The target is a branched-chain-amino-acid transaminase from Verrucomicrobiales.

Target sequence: MSSIVWLNGSLLPAAEARISPFDQGFLVGDGVFETLMARQSLPVAAGEHWRRLLNSCAKAGLEAPSENLFQAALQAVITANNLHDARLRVTLTRGESPPGSQSSLANQTFLATAVPLKPWPPVERVCLAPWTRNEKGALSGIKSLSYAENLMALAHARSLGCGEALLADTRGELCEGTGSNVFLVVAGRLITPPLSSGCLAGVTRALVLEACRREGLAVSEKPVPLDCLQDCEELFLTSSTREVHPVSQVDERLLTAPGPVTRQVMQAYASLLLSSSGT

Starting minibinder, 92 residues: DNSLKIEAEKLDDDTIKVKLEIDFGGVKIVLDFELDDKEDANSVLFFIEYEKDGKKKKISVFAFAFKDKNGEEVLEVIVSEDGVVKSEKVPL

Backbone model:
């Protein structure tokens, strides 16, 4: 069955949607994206995701949609697909505009999609990928369509029975997962790699930090040597659809999942989301 | 079967008056409201909850005004219930 998508100001069946063969997003990954969750037919943290999209567009030389248009496109695909809980995606490409040119929304490809939310397993298994995140790369901190290295790392993890791969940066310090941020408990302290590691400024990562602050749970954003994977008591992933996702295994090492700090974070995050009204 | 009728009128400065007549599964609903017309996209979402044969049911109605790819302002309305979806557009 073809879902209904928003493409360049039109709602239509995905089977009828067409992307130009000259679209730079298709040809060379020249675009940015956002992944959101919807609950009870409403986008979660839509304002935060729009602000990140705005920043990604500024860095990539793309024109972002207005917040009103962004939210309307999301709500249109939720409603048109009659979804209560959903995984949402917004993709914005340069379209057919010449590579490296300044671009306008009218010439860009703006795609929004919604599919039913698929639950994650209660805990996750992760491995350390054999490749590095280049924290000095031009795309560092951008949620870019140039995503093939993440897919290679994820395929590596899947071949080992893991659902995510963790990456170190070029300094040998822990950075992030392929599609998630990472938090660890080491010697009773909750830590997460800083943005200088090259990790994405995850919306869920930021909400977890705020939830911890509100509940008086200490958390530090500081460099994480890879040896911490062998020494950590707890580890969890964050992403828009994983939320706070406990990890039961890192490579061959088993972990308590969720452990007591992770449970506190899960509760704090859930409370933050419940206290948040639409903005 | 299912029907959606839209009457829409731009009022003096910055409002759109909308009347919807919705007939879904024998449930007839009339919605009469205004949209702000000050932004490049303006919208409103309604959830209409009711009970039929001991089951809770919900109709979702999303109305939004925007400029299409030709620069023409349109009002699009999407109505959905239990996987049945109907949408209509009218020019403004």
């Amino acid at each position: 069955m073809s879902s209904i998508v928003w493409l360049n100001g039109s709602l239509l069946p995905a089977a009828e949607a067409r992307i130009s063969p000259f679209d730079q997003g298709f040809l060379v990954g020249d675009g940015v994206f956002e992944t959101l969750m919807a609950r009870q037919s409403l986008p979660v943290a839509a304002g935060e995701h729009w602000r990140r999209l705005l920043n990604s567009c500024a860095k990539a030389g793309l024109e972002a949609p207005s917040e009103n248009l962004f939210q309307a496109a999301l709500q249109a695909v939720i409603t048109a697909n009659n979804l209560h809980d959903a995984r949402l995606r917004v993709t914005l490409t340069r379209g057919e505009s010449p590579p490296g040119s300044q671009s306008s929304l009218a010439n860009q490809t703006f795609l929004a999609t919604a599919v039913p939310l698929k639950p994650w397993p209660p805990v996750e298994r992760v491995c350390l990928a054999p490749w590095t995140r280049n924290e000095k790369g031009a795309l560092s901190g951008i949620k870019s369509l140039s995503y093939a290295e993440n897919l290679m790392a994820l395929a590596h993890a899947r071949s080992l029975g893991c659902g995510e791969a963790l990456l170190a940066d070029t300094r040998g310090e822990l950075c992030e997962g392929t599609g998630s941020n990472v938090f660890l408990v080491v010697a009773g302290r909750l830590i997460t790699p800083p943005l200088s590691s090259g990790c994405l400024a995850g919306v869920t990562r930021a909400l977890v930090l705020e939830a911890c602050r509100r509940e008086g749970l200490a958390v530090s954003e500081k460099p994480v040597p890879l040896d911490c994977l062998q020494d950590c008591e707890e580890l969890f992933l964050t992403s828009s659809t994983r939320e706070v996702h406990p990890v039961s295994q890192v490579d061959e090492r088993l972990l308590t999942a969720p452990g007591p700090v992770t449970r506190q974070v899960m509760q704090a995050y859930a409370s933050l989301l419940l206290s948040s009204s639409g903005t | 079967d299912n029907s959606l009728k839209i009457e829409a009128e731009k009022l003096d400065d910055d409002t759109i008056k909308v009347k919807l007549e919705i007939d879904f599964g024998g449930v007839k609903i009339v919605l009469d409201f205004e949209l702000d017309d000050k932004e490049d996209a303006n919208s409103v979402l309604f959830f209409i909850e009711y009970e039929k044969d001991g089951k809770k049911k919900k109709i979702s109605v999303f109305a939004f005004a925007f400029k299409d790819k030709n620069g023409e302002e349109v009002l699009e309305v999407i109505v959905s219930e239990d996987g049945v979806v109907k949408s209509e557009k009218v020019p403004l």

Every structure and every effect on binding described here is predicted by computation, not measured in a lab.

## Round 1: Positions 64 and 66

The starting design, our first parent, receives two replacements, p.Phe64Val and p.Phe66Lys. Predicted affinity is far lower. In the parent, these phenylalanines sit on one strand and both lie against the target's Trp6, with Phe64 also reaching target Ala76 and Phe66 reaching target Gly9.

The variant cannot be placed reliably on the target. Trading two rings for a small side chain and a charged one probably dismantles a hydrophobic patch, and the parent stays.

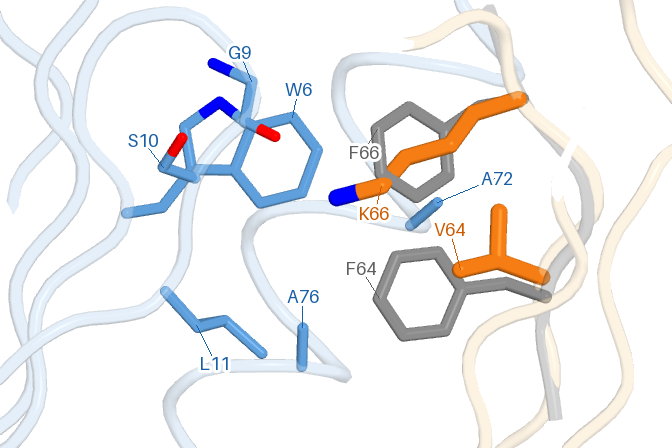
The variant with p.Phe64Val and p.Phe66Lys is laid onto the parent's pose, with old side chains in gray, new ones in orange and target residues, including Trp6, Gly9 and Ala76, in blue. Dashes in these pictures mark polar contacts in a single prediction; the text goes by what most predictions agree on, which may be fewer bonds.

## Round 2: Positions 58 and 87

Together, p.Lys58Thr and p.Ser87Ile are expected to help. Binder position 58 makes no lasting contact as either lysine or threonine. At position 87, the serine had no steady partner, whereas isoleucine rests against the target's Leu11.

Elsewhere, binder Phe64 picks up target Ala72, and binder Glu39 stops packing against target Asn68. The new nonpolar contact at 87 is the likeliest source of the gain, though it is not tested alone. Both replacements go into the new parent.

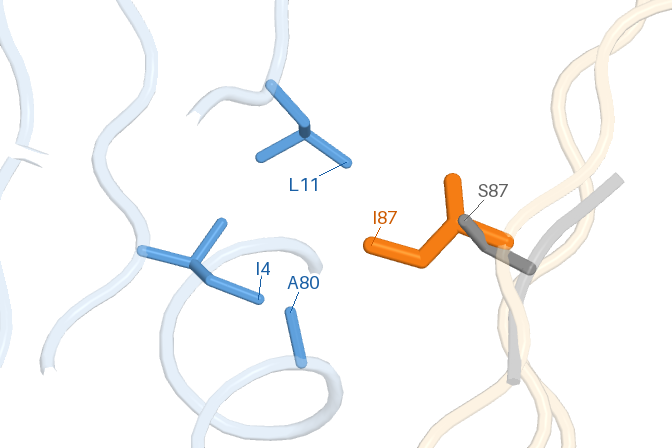
The replacement p.Ser87Ile is shown with target Ile4, Leu11 and Ala80.

## Round 3: Positions 39 and 80

With p.Glu39Asp and p.Ser80Asp, the design is much less likely to bind, by the model. The parent's Glu39 hydrogen-bonds from a loop to target Asn68, while its Ser80 bonds to both target Asn82 and the backbone of target Thr79.

No dependable bound arrangement emerges for the variant, which is dropped. Aspartate may be too short at 39, or its charge may be unwelcome where the small serine hydroxyl fitted.

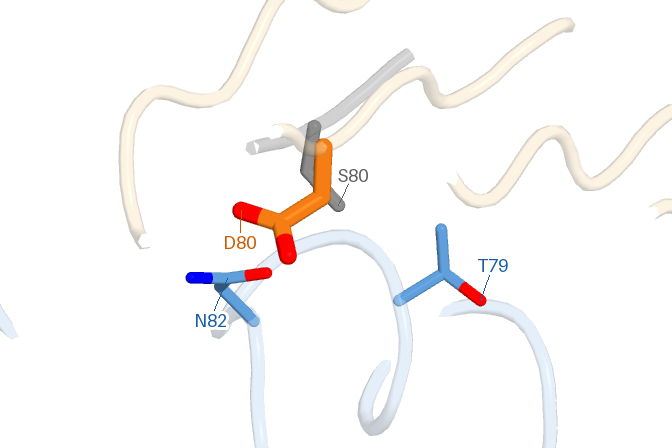
Overlaid on the parent's pose, p.Ser80Asp appears beside target Thr79 and Asn82.

## Round 4: Positions 45 and 76

Next come p.Leu45His and p.Glu76Asp, and predicted affinity falls sharply. Histidine keeps the leucine's contact with target Gln75 and even adds a hydrogen bond to it. The shorter aspartate, however, only grazes target Leu11, which the glutamate lay against.

Binder Ile87 also loses target Leu11, while binder Phe64 gains it and gives up target Ala72. An extra hydrogen bond apparently cannot make up for the disturbed packing. The parent is kept.

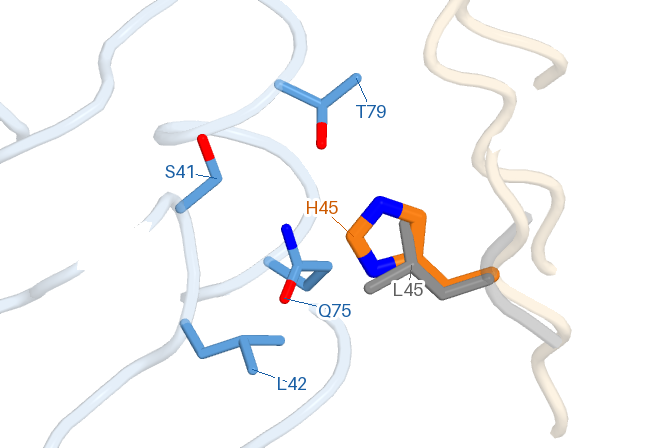
Target Ser41, Leu42, Gln75 and Thr79 are drawn around p.Leu45His.

## Round 5: Positions 64 and 81

The pair p.Phe64Asp and p.Glu81Lys is expected to hurt badly. The parent's Phe64 sits among target Trp6, Ala72 and Ala76, whereas its Glu81 merely brushes target Asn82.

The model finds no convincing way to dock this variant, so it is set aside. The aspartate is the stronger suspect, since burying a charge among nonpolar groups strips away its water and offers little in return.

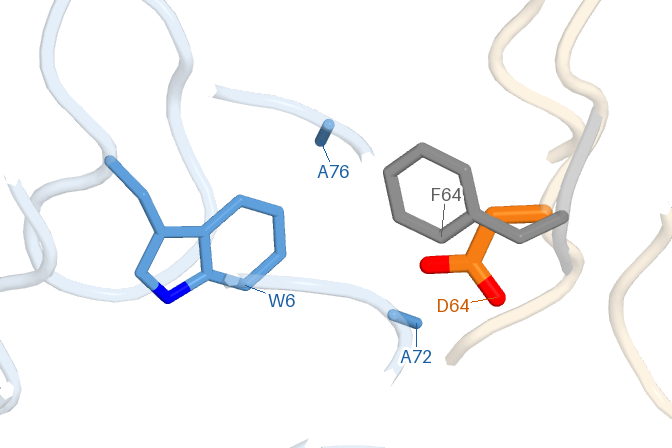
The replacement p.Phe64Asp is superimposed on the parent's pose near target Trp6, Ala72 and Ala76.

## Round 6: Positions 45 and 81

Two serines, from p.Leu45Ser and p.Glu81Ser, leave predicted affinity far below the parent's. Again the variant's position on the target is uncertain, so only the old contacts can guide us. Binder Leu45 leaned on target Gln75, and serine may be too small to cover that surface. Binder Glu81 had only a glancing contact with target Asn82, but its loss could matter too. Neither replacement is kept.

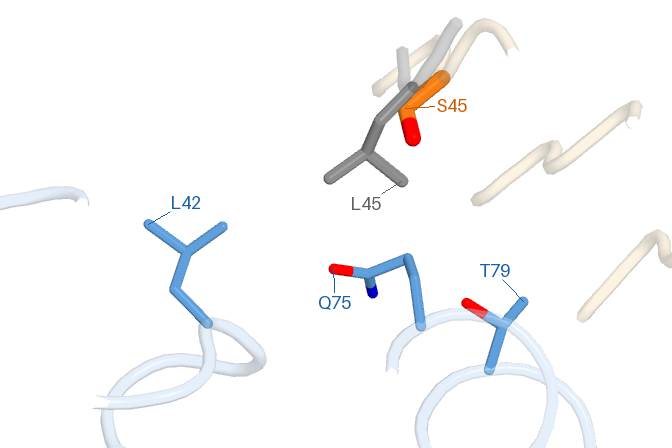
A close-up shows p.Leu45Ser with target Leu42, Gln75 and Thr79.

## Round 7: Positions 64 and 81

Combining p.Phe64Tyr with p.Glu81Val makes binding much less likely, by the model. Tyrosine still covers target Ala72 and Ala76, but it meets target Trp6 through a hydrogen bond in place of the former packing. Valine has no regular contact with the target, and the neighboring binder Ser80 loses its bond to the backbone of target Thr79.

Either disturbance could account for the drop, so tyrosine alone cannot be blamed. The parent remains.

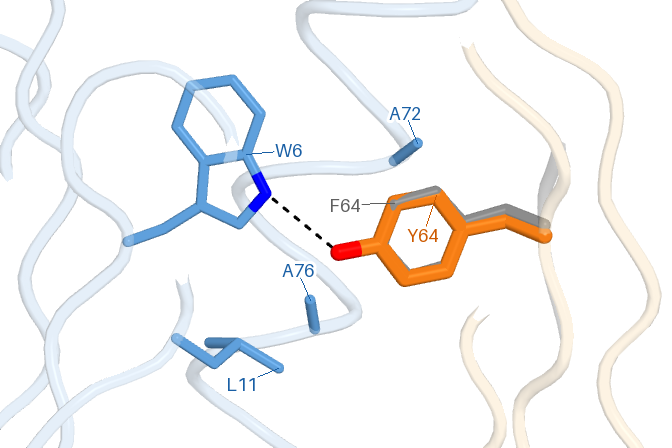
The replacement p.Phe64Tyr is shown among target Trp6, Leu11, Ala72 and Ala76.

## Round 8: Positions 42 and 76

This round brings p.Asn42Ser and p.Glu76Trp, and predicted affinity is higher. Where the glutamate touched only target Leu11, tryptophan spreads across target Ser10 and Leu11. Its broad ring plausibly buries more of that strand, although binder Ile87 loses its own contact with the leucine.

Serine gives up the asparagine's hydrogen bond to target Asn68, but the backbone of binder Ala41 now bonds to that residue. The two replacements cannot be credited separately, and both carry forward in the new parent.

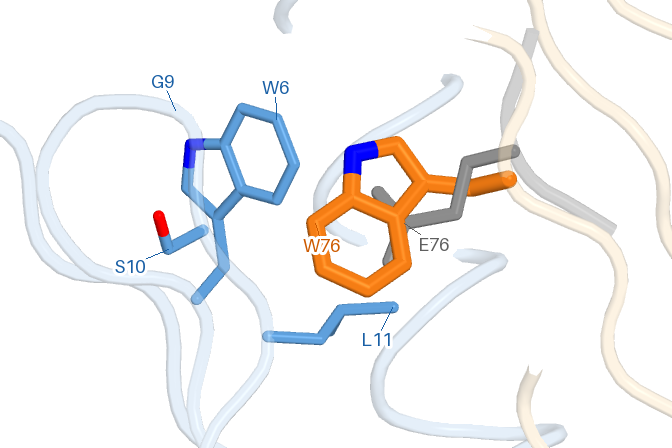
Target Trp6, Gly9, Ser10 and Leu11 are drawn beside p.Glu76Trp.

## Round 9: Positions 64 and 81

On this parent, p.Phe64Gln and p.Glu81Asp are expected to hurt. Binder Phe64 now touches target Trp6, Leu11, Ala72 and Ala76, and of these glutamine retains only Ala72. Aspartate at 81 skims target Asn82 just as glutamate did.

Binder Trp76 gains a hydrogen bond to the backbone of target Gly9, and binder Ile87 returns to target Leu11. These gains seem not to repay the loss of the ring, and the variant is discarded.

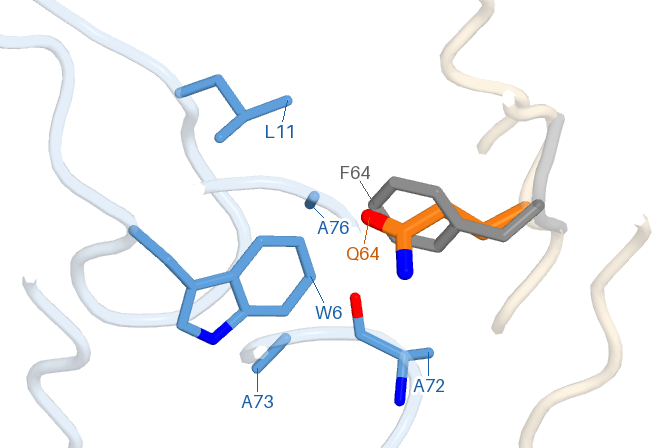
The replacement p.Phe64Gln appears with target Trp6, Leu11, Ala72 and Ala76.

## Round 10: Positions 82 and 85

After p.Asp82Thr and p.Val85Ile, predicted affinity is about the same. Binder loop position 82 hardly reaches target Asn82 with either side chain. Isoleucine keeps the valine's contact with target Ala80 and extends to target Asn81.

The backbone of binder Glu81 also bonds to target Asn82, and binder Ile87 meets target Leu11. These added contacts bring no clear predicted benefit, so the parent stands.

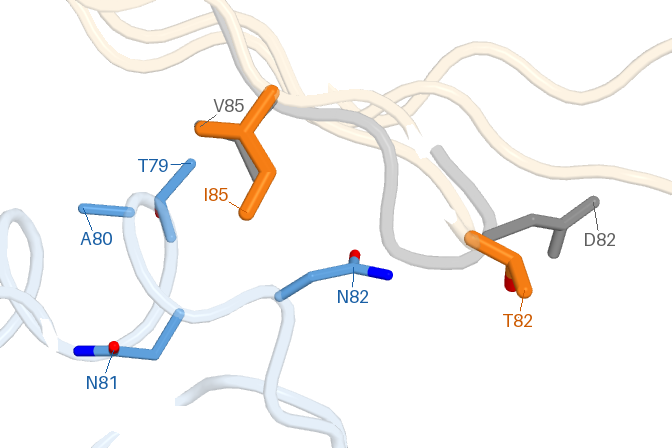
Both p.Val85Ile and p.Asp82Thr are shown with target Thr79, Ala80, Asn81 and Asn82.

## Round 11: Positions 40 and 64

A design carrying p.Asp40Glu and p.Phe64Tyr is about as likely to bind as the parent, by the model. Glutamate keeps the hydrogen bond to target Ser66, adds one to its backbone, and lies against target Ser66 and Leu69. Tyrosine loses target Ala72 but holds Trp6, Leu11 and Ala76, and bonds to the backbone of target Gly9.

Binder Phe66 gains target Asn8, while binder Ala41 parts from target Asn68 and binder Lys69 from target Ala106. Gains and losses appear to cancel, and the parent is retained. Comparison with round 7 suggests that tyrosine's fortunes depend on the changes around it.

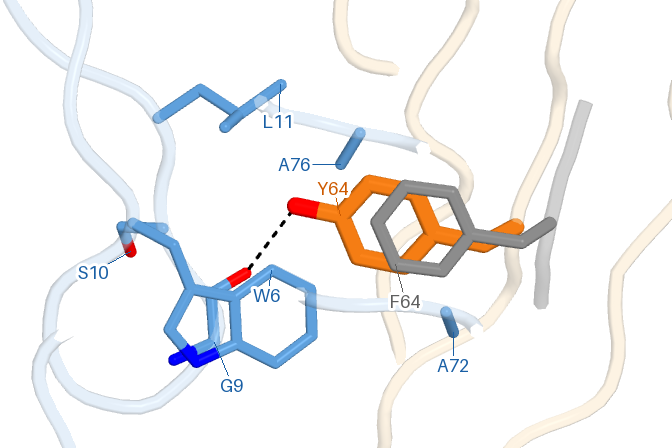
Target residues including Trp6, Gly9, Leu11 and Ala76 surround p.Phe64Tyr.

## Round 12: Positions 62 and 87

The replacements p.Phe62Tyr and p.Ile87Val give a lower predicted affinity. Tyrosine covers the same stretch of target helix as phenylalanine: Ala72, Gln75, Ala76 and Thr79. Valine touches target Leu11, whereas the isoleucine in this parent reaches target Ile4.

The contacts offer no clear explanation. The added hydroxyl may be costly to bury, or the smaller valine may fill its space less well. Neither replacement is adopted.

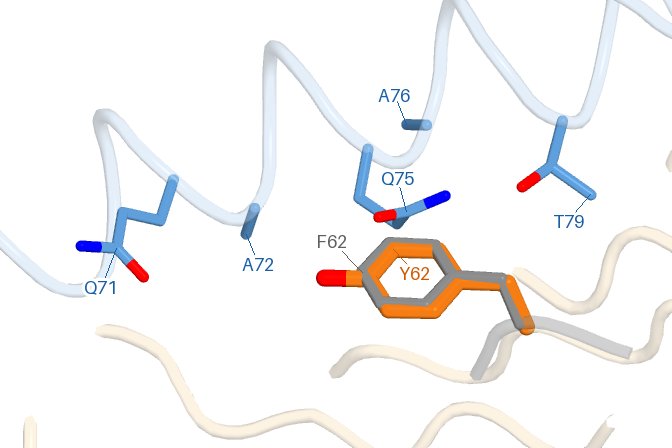
A close-up shows p.Phe62Tyr with target Ala72, Gln75, Ala76 and Thr79.

## Round 13: Positions 45 and 62

Pairing p.Leu45Phe with p.Phe62Ser is expected to hurt a great deal. Serine at 62 keeps only target Thr79, abandoning Ala72, Gln75 and Ala76 on the same helix. The new ring at 45 holds target Gln75 and adds target Leu42.

Binder Ser43 gains target Ala72, and binder Lys69 loses target Ala106. Most likely, the gap at 62 costs more than extra bulk on the neighboring strand can recover. The parent is unchanged.

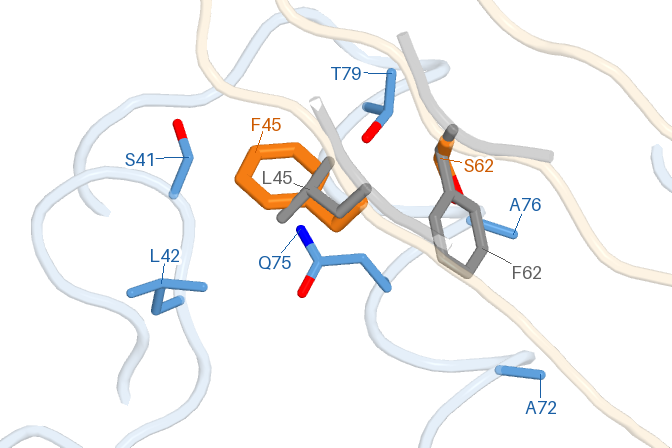
The replacements p.Phe62Ser and p.Leu45Phe are drawn with target Leu42, Ala72, Gln75, Ala76 and Thr79.

## Round 14: Positions 41 and 45

With p.Ala41Leu and p.Leu45Lys, the model rates binding as less likely. Leucine at 41 preserves the alanine's contacts with target Asn68 and Leu69 and adds target Ala72. Lysine stays against target Gln75, hydrogen-bonds to it and reaches target Leu42.

Contacts alone do not explain the decline. Partly burying the lysine's charge, or crowding at 41, might be responsible. The variant is not carried forward.

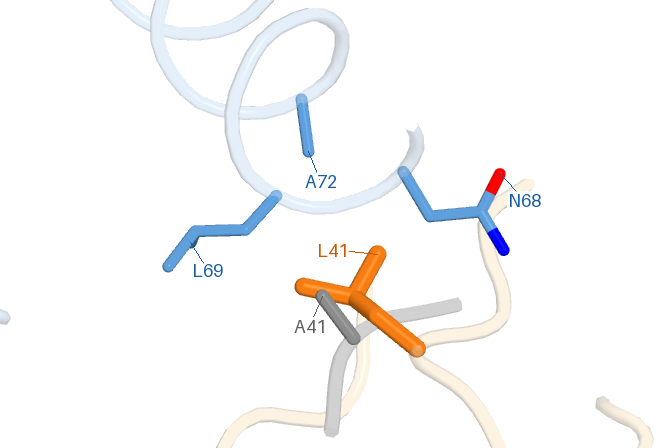
Target Asn68, Leu69 and Ala72 are shown next to p.Ala41Leu.

## Round 15: Positions 47 and 87

Here p.Phe47Trp joins p.Ile87Gly, and predicted affinity is much lower. Tryptophan keeps the phenylalanine's contact with target Leu42 but loses target Ser41. Glycine, lacking a side chain, gives up target Ile4.

Glycine also tends to destabilize strands, so it may weaken the binder's sheet, though a poor fit for the larger ring is possible too. The parent stays.

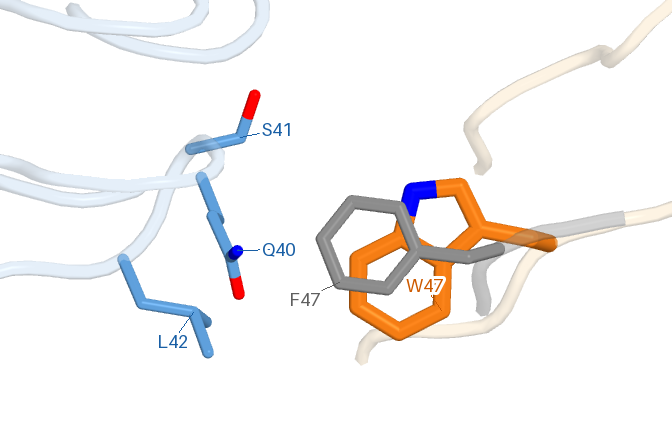
The replacement p.Phe47Trp is shown with target Gln40, Ser41 and Leu42.

## Round 16: Positions 11 and 47

Two lysines, from p.Leu11Lys and p.Phe47Lys, are expected to make little difference. Binder position 11 has no stable target contact before or after. At 47, packing against target Ser41 and Leu42 gives way to a hydrogen bond with the backbone of target Gln40, while binder Trp76 gains target Trp6.

This target loop seems to accept a polar partner in place of a ring. With no clear gain, the parent is kept.

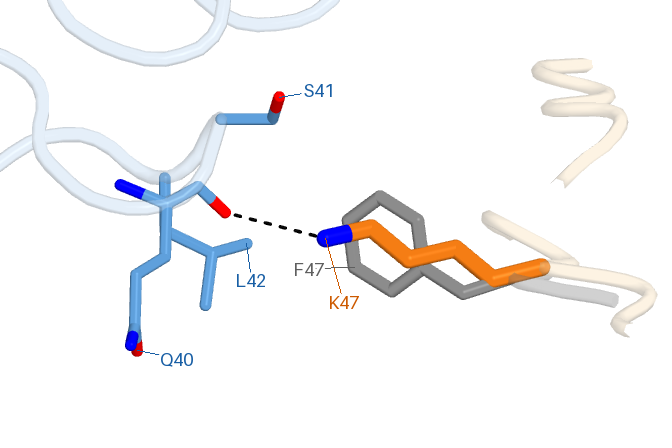
Target Gln40, Ser41 and Leu42 are drawn beside p.Phe47Lys.

## Round 17: Positions 40 and 62

Introducing p.Asp40Ser and p.Phe62Ile leaves predicted affinity roughly unchanged. Serine drops the hydrogen bond to target Ser66. Isoleucine keeps target Gln75, Ala76 and Thr79 but releases target Ala72, which binder Ser43 picks up. Binder Phe64 also extends to target Leu69 and Ala73.

A sizable nonpolar side chain may therefore be enough at 62, even without a ring. The variant does not displace the parent.

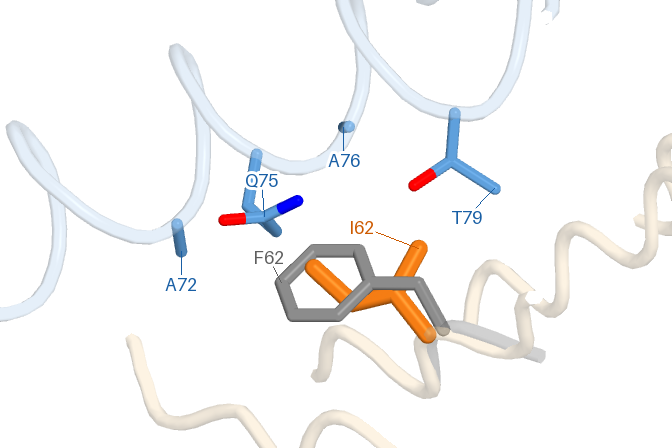
A close-up shows p.Phe62Ile with target Ala72, Gln75, Ala76 and Thr79.

## What the predictions favor

The best design is the one from round 8. It carries p.Asn42Ser, p.Lys58Thr, p.Glu76Trp and p.Ser87Ile, has a higher predicted affinity than the start, and its interface is modelled with confidence.

Final sequence: DNSLKIEAEKLDDDTIKVKLEIDFGGVKIVLDFELDDKEDASSVLFFIEYEKDGKKKTISVFAFAFKDKNGEEVLWVIVSEDGVVKIEKVPL

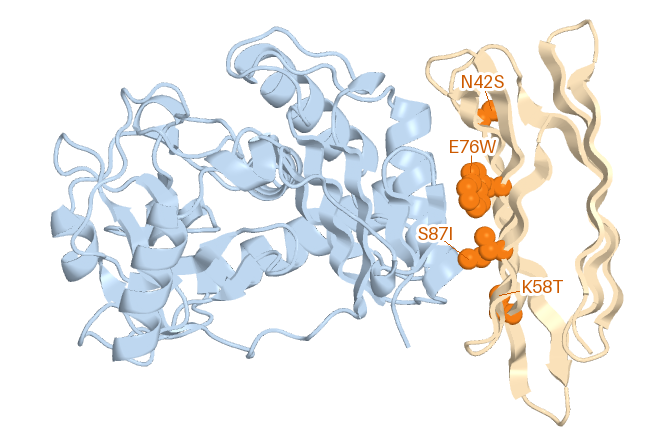
The whole final complex shows the target in pale blue and the binder in pale orange, with side chains that differ from the start as orange spheres.

The predictions favor a sheet with a nonpolar face covering the target's helix from Ala72 to Ala80 and its strand residues Trp6 and Leu11. Binder Phe62, Phe64, Phe66 and Ile78 form the center of that face. Phenylalanine suits 64, where tyrosine is tolerated in only one of two settings, and either phenylalanine or isoleucine suits 62. The favored design extends this patch with binder Trp76 over target Ser10 and Leu11, and binder Ile87 against target Ile4. It also keeps binder Leu45 against target Gln75.

Around that patch, small residues supply hydrogen bonds: binder Ser80 to target Thr79 and Asn82, and the backbone of binder Ala41 to target Asn68. Binder positions 40, 82 and 85 look more forgiving, and 47 accepts lysine.

Because every replacement came paired with another, the warnings are inferences. The predictions disfavor small or strongly polar side chains at binder positions 62, 64 and 66, aspartate at 80, shorter side chains at 76 and 87, and every tested departure from leucine at 45. An extra hydrogen bond is not expected to be worth sacrificing the central nonpolar packing.